Engineer: The surface this minibinder covers on integration host factor subunit beta, from Betaproteobacteria, spans helices, strands and loops, mixing hydrophobic and charged side chains.

The target is: MTKSELIARLAARFPQLVAKDADYAVKMVIDAMSEALARGDRIEIRGFGSFALNYRPPRVGRNPKSGDKVLVPEKYVPHFKAGKELRERVDIAG

The starting binder is: DDLSEFKRFLNFVLNEPDEIIELIKRMLKNGEIEFVSKPLQILYNEFKQLKDPKKYMEELAEFIKDNIDELSGEQMVILGTLLMIALIAAAQ

Predicted complex (target, then binder):
């Protein structure tokens, strides 16, 4: 889904986010996160957890039916890492 | 699997919201949570002002669950971060 579609679905589901100050804050955070992720930075709340996008380079694979070469494009995969206390309580490690 | 950790976190929020809120309350009281980014701190302050931050947090978790197959990796990070902030706001 696009960034504009995401914002539209959020606004429709959460009318309280269309209030002036909340709407501005959400848009500002979305822009800041997009910029940080484009730089390869993690999004972190210390003690709680963090997110990153992990880069997977393009590769040549094979169609298992035909054996033909298939270009698998690059992609960015999300990675969530919970802080220590949260992980221990939620049992995320496993 | 990176996605597995987020999905388990999301499921815990959906199934045990009071439990995770009480954990976060203890972490906040002990000074264990720190916003090092100004945009995240500003958003947290706005979420604290919502009429019912816990209800908003629960609805955001459901929104993520309902849309999870349509989200890009970046969108998942964005929504997951919003959920983290909403949780902390609900716990304060």
């Amino acid at each position: 889904m696009t960034k504009s579609e995401l914002i539209a679905r959020l606004a429709a589901r959460f009318p309280q986010l269309v209030a002036k100050d909340a709407d501005y804050a959400v848009k500002m955070v979305i822009d800041a996160m997009s910029e940080a992720l484009a730089r390869g930075d993690r999004i972190e709340i210390r003690g709680f957890g963090s997110f990153a996008l992990n880069y997977r380079p393009p590769r040549v694979g094979r169609n298992p039916k035909s054996g033909d070469k298939v270009l698998v494009p690059e992609k960015y995969v999300p990675h969530f890492k919970a802080g220590k206390e949260l992980r221990e309580r939620v049992d995320i490690a496993g | 699997d990176d996605l597995s950790e987020f999905k388990r976190f999301l499921n815990f929020v959906l199934n045990e919201p009071d439990e995770i809120i009480e954990l976060i309350k203890r972490m906040l009281k002990n000074g264990e949570i720190e916003f090092v980014s100004k945009p995240l701190q500003i958003l947290y302050n706005e979420f604290k002002q919502l009429k019912d931050p816990k209800k908003y947090m629960e609805e955001l978790a459901e929104f993520i669950k309902d849309n999870i197959d349509e989200l890009s990796g970046e969108q998942m990070v964005i929504l997951g971060t919003l959920l983290m902030i909403a949780l902390i706001a609900a716990a304060q």

Analyst: Every structure and binding effect here is a model's prediction, presumably a reasonable guess, but not a measurement.

Engineer: The first round combines binder mutations N67Y, L87V and I88F. N67 hydrogen-bonds to target R9, L87 grazes target F48, and I88 rests on target I45 and F48. Could these boost binding?

Analyst: No, they likely reduce it. Y67 lies against target R9 without the hydrogen bond, V87 has no steady contact, and F88 keeps the same partners. The blame can't be divided, and the start remains the working design.

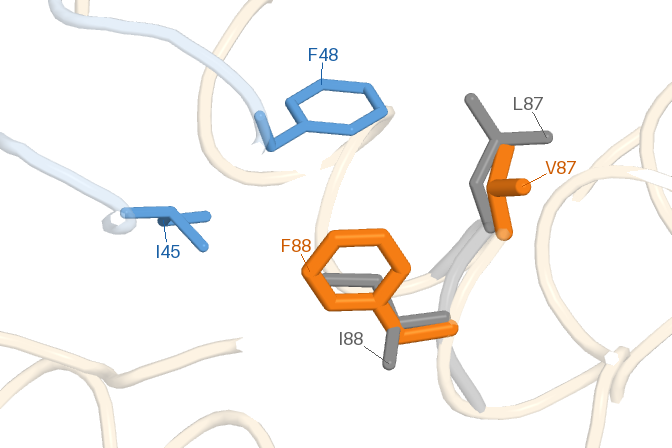
I88F and L87V beside target I45 and F48, with old side chains gray, new ones orange and target residues blue. Here and below, any dashes link polar atoms that lie close in one sampled model; the discussion ignores those that don't recur across predictions.

Engineer: Binder I42 touches target M28. How would you describe the impact of I42K?

Analyst: Negligible, most likely. K42 still touches target M28 and hydrogen-bonds to target Y24. Lysine's long carbon chain may stand in for isoleucine. Neutral mutations like this aren't kept.

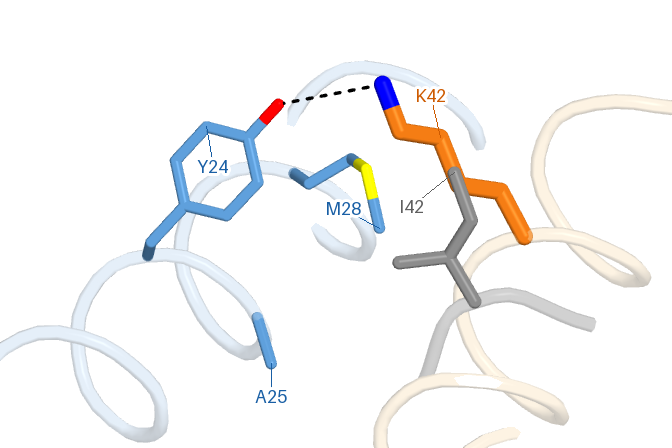
I42K with target Y24, A25 and M28.

Engineer: Binder E59 leans on target F14, and E62 forms a salt bridge with target R13. Up, down or flat for E59K with E62Q?

Analyst: Flat, by prediction. K59 keeps target F14, while Q62 has no steady partner, so that bridge seems dispensable.

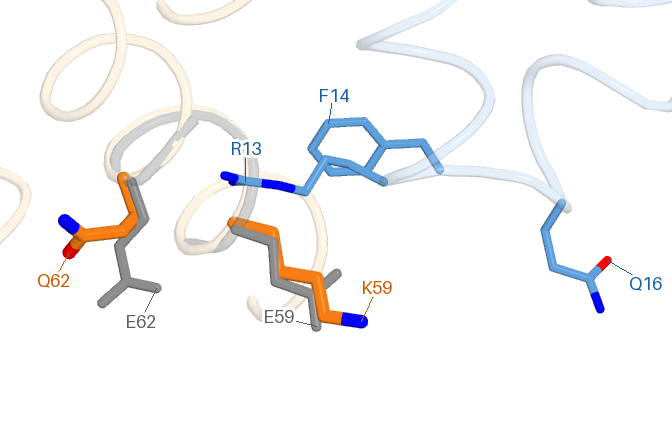
E59K and E62Q near target R13, F14 and Q16.

Engineer: Binder Y56, in helix 4, sits against target F14 and L17. Does Y56F improve binding?

Analyst: Yes, predicted binding improves, and Y56F enters the working design. F56 keeps both partners and adds target Q16. Removing the hydroxyl probably suits this greasy patch, since burying a polar group without a partner is costly.

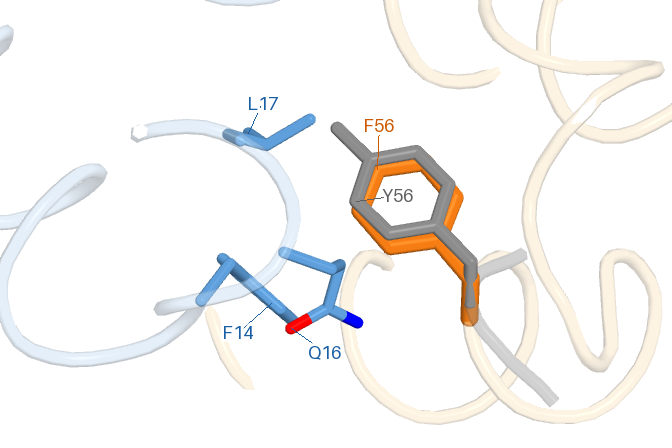
Y56F against target F14, Q16 and L17.

Engineer: Binder F12 contacts target R89 and V90, and P39 meets target V29 and A32. Are F12K and P39F likely to make the binder stickier?

Analyst: No, likely far less sticky. The variant can't be placed reliably on the target, so its contacts are unknown. Lysine may spoil a hydrophobic contact, or phenylalanine may overfill proline's space.

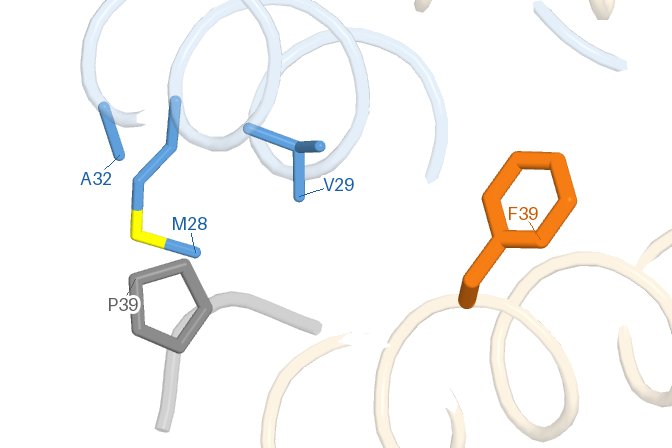
P39F overlaid on the earlier design's pose, near target M28, V29 and A32.

Engineer: Binder loop residue E34 holds target R46 through packing, a salt bridge and a backbone-to-backbone hydrogen bond. Could E34Q boost binding?

Analyst: No, binding likely stays level. Q34 retains only the backbone bond, suggesting that the charge adds little.

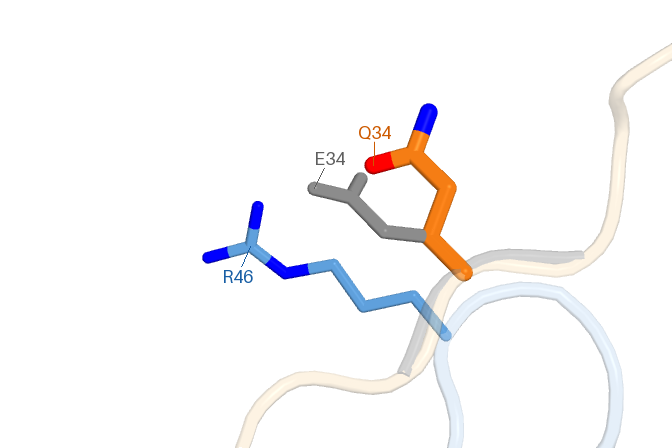
E34Q beside target R46.

Engineer: Binder R8 forms a salt bridge with target D91. What is the impact of R8K?

Analyst: Most likely negligible. K8 gives up the bridge and touches target I92, perhaps an even trade.

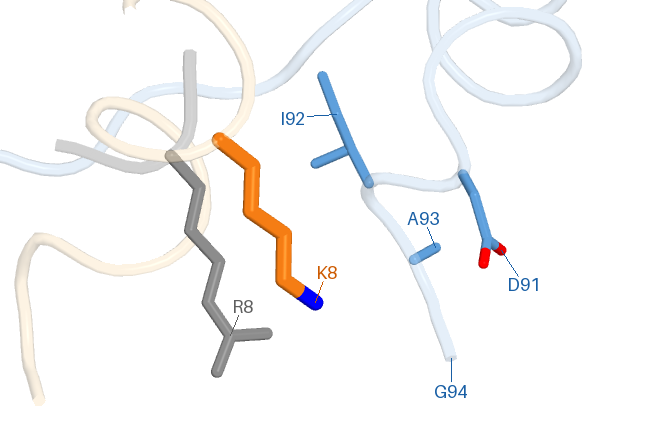
R8K with target D91, I92, A93 and G94.

Engineer: This round combines F63Y, L71F and M76I. Binder F63 lies on target R9, L10, R13 and F14, L71 brushes target M1, and M76 meets target P78. Up, down or flat?

Analyst: Up, as modelled, and all three join the working design. Y63 keeps those partners except target R9, F71 settles against target M1, and I76 stays on target P78. Fuller packing at binder position 71 may help, but no mutation is tested alone.

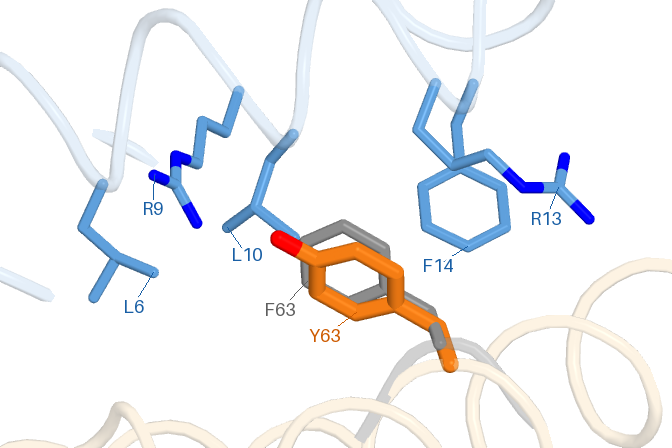
F63Y among target L6, R9, L10, R13 and F14.

Engineer: Binder F9, in helix 1, nestles against target F80 and L86. Does F9N improve binding?

Analyst: No, predicted binding is far worse. N9 only skims target F80 and V90. A small polar amide probably leaves this hydrophobic surface poorly covered.

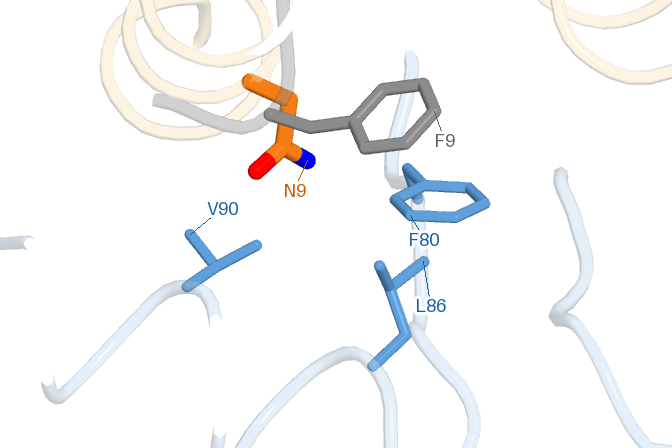
F9N near target F80, L86 and V90.

Engineer: Binder Q75 touches target M1 and L6 and hydrogen-bonds to the M1 backbone. Is Q75E likely to make the binder stickier?

Analyst: No, likely unchanged. E75 loses target L6 but keeps both interactions with target M1, which may be enough.

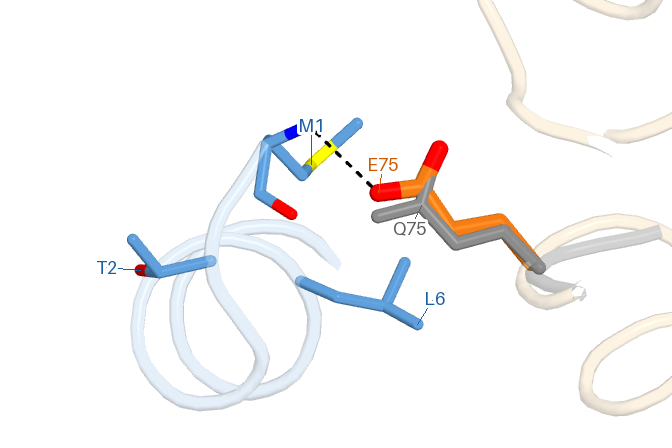
Q75E with target M1, T2 and L6.

Engineer: Binder E32 sits near the like-charged target E85, while L43 rests on target A25, V26 and V29. Could E32P with L43H boost binding?

Analyst: No, they likely reduce it sharply. The P32 backbone hydrogen-bonds to target R46, but H43 trades leucine's partners for target M28. Polar histidine plausibly fits that nonpolar helix face badly, though proline could also distort the binder's loop.

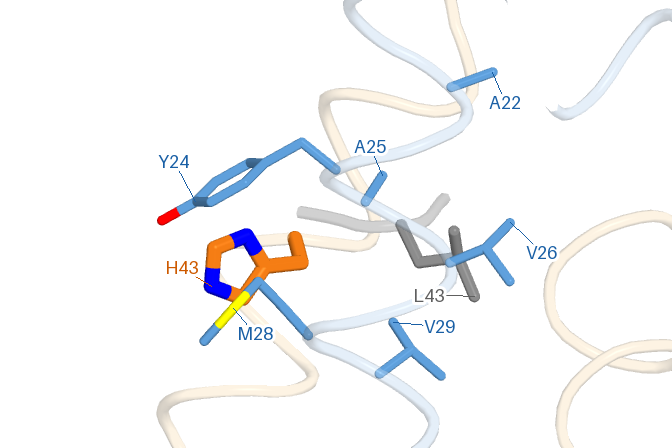
L43H beside target A22, Y24, A25, V26, M28 and V29.

Engineer: Binder F9 touches target F80 and L86, and M84, in helix 5, reaches target I45, F48, G49 and F51. How would you describe the impact of F9L with M84A?

Analyst: Positive, most likely, and both enter the working design. L9 contacts target F48 and F80, A84 contacts target F48 and F51, and binder L87 now rests on target F48. Smaller nonpolar side chains may let the helices fit around these rings better, though the credit belongs to the pair.

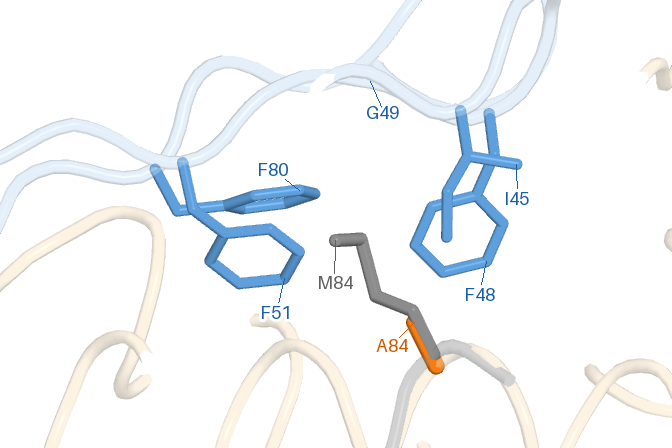
M84A among target I45, F48, G49, F51 and F80.

Engineer: Binder L9 now touches target F48 and F80, while E46 lies against target A22, A25 and the like-charged D21. Up, down or flat for L9F with E46Y?

Analyst: Down, by prediction. F9 keeps leucine's partners. Y46 touches target A22 and hydrogen-bonds to the backbone of target Q16, while binder L43 loses target A25 and V26. Either ring might be too bulky, so this doesn't establish leucine's advantage at position 9.

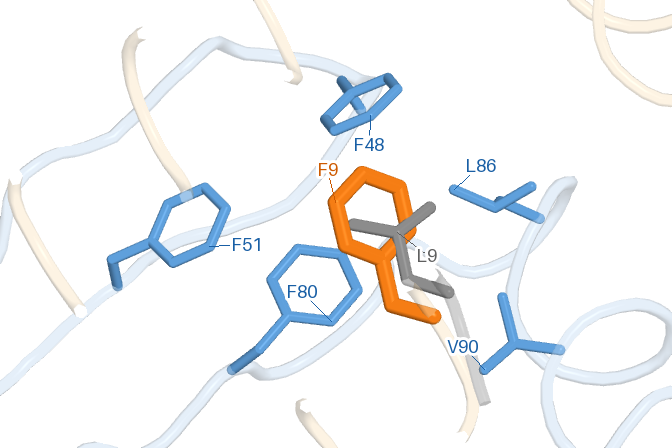
L9F with target F48, F51, F80, L86 and V90.

Engineer: Binder F6 only grazes target F51 and F80. Does F6I improve binding?

Analyst: No, it's predicted to be roughly neutral. I6 engages target P78, H79 and F80, but binder L9 loses target F48 and salt bridges shift, so gains and losses may cancel.

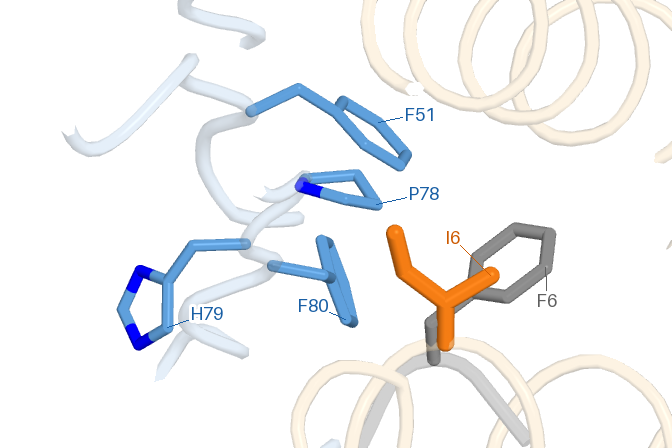
F6I near target F51, P78, H79 and F80.

Engineer: Binder E59 now forms a salt bridge with target R13, and E74 hydrogen-bonds to target S34. Are E59T and E74F likely to make the binder stickier?

Analyst: No, likely much less sticky. T59 touches target L10, R13 and F14, and F74 touches target S34, L37 and P78. Both polar links vanish, as do the bridges from binder D2 and E70 to target R56 and R9. The earlier tolerance of E59K casts suspicion on E74F, without isolating it.

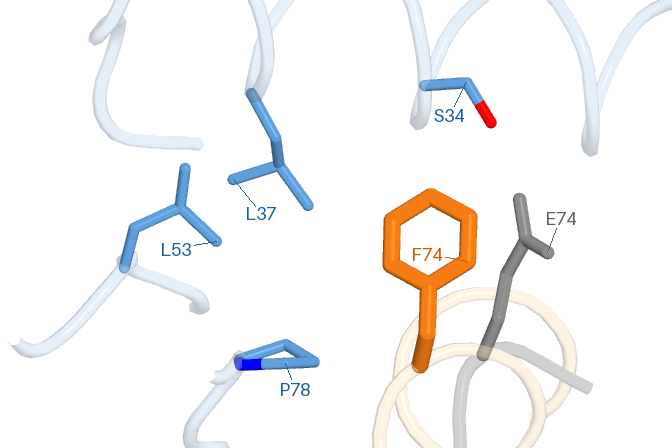
E74F beside target S34, L37, L53 and P78.

Engineer: Binder D2 bridges to target R56 and touches target V77, while F35 leans on target I45. Could D2Q with F35W boost binding?

Analyst: No, they likely reduce it. Both keep their packing partners, but the salt bridge goes. The lost charge or the larger ring could be responsible.

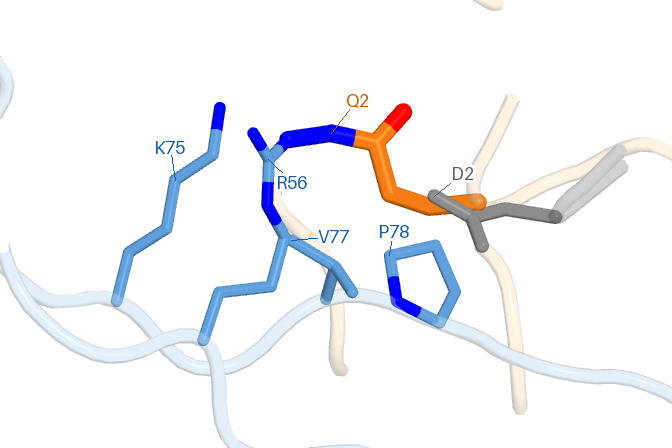
D2Q near target R56, K75, V77 and P78.

Engineer: Binder I20, in helix 2, contacts target L86. What is the impact of I20F?

Analyst: Negligible, most likely. F20 adds target F48 as binder L9 loses it, so one contact may simply replace another.

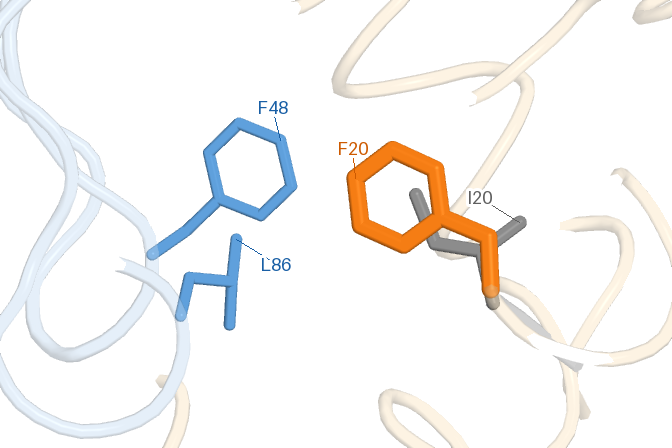
I20F with target F48 and L86.

Engineer: Which design ranks highest overall?

Analyst: The one carrying F9L, Y56F, F63Y, L71F, M76I and M84A. It is predicted to bind far better than the start, with a confidently modelled interface.

Its sequence is: DDLSEFKRLLNFVLNEPDEIIELIKRMLKNGEIEFVSKPLQILYNEFKQLKDPKKFMEELAEYIKDNIDEFSGEQIVILGTLLAIALIAAAQ

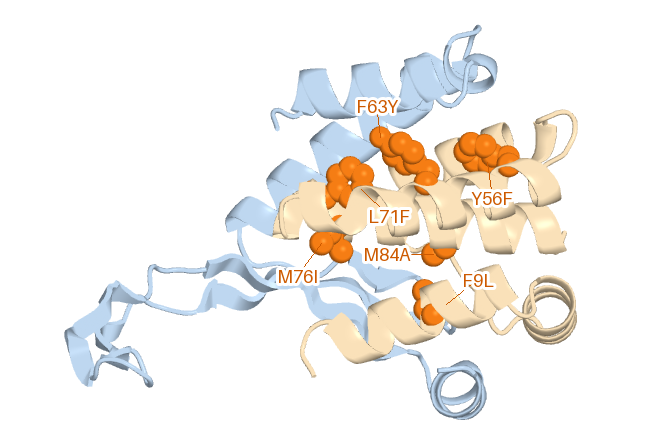
The final complex, with the target pale blue, the binder pale orange and side chains that differ from the start as orange spheres.

Engineer: What does this target want from a binder?

Analyst: The predictions favor well-fitted hydrophobic side chains on three patches. Around target F48, F51 and F80, they favor a nonpolar residue at binder position 9, with leucine doing best when paired with alanine at 84. Against target F14 and L17, they prefer phenylalanine to tyrosine at binder position 56. Along target A25, V26, V29 and A32, they favor keeping binder L43 and P39, though that evidence comes from paired mutations.

Binder Y63, F71 and I76 are favored as a set. Binder V77, I78 and L79 supply further hydrophobic packing but are never varied. The salt bridges from binder R8, E34 and E62 look dispensable, whereas F12, D2 and E74 are safer kept.

The predictions argue against a small polar residue at binder position 9 and, less certainly, against polar replacements at 12 and 43 or larger aromatic side chains at 35, 39, 46, 67, 74 and 88.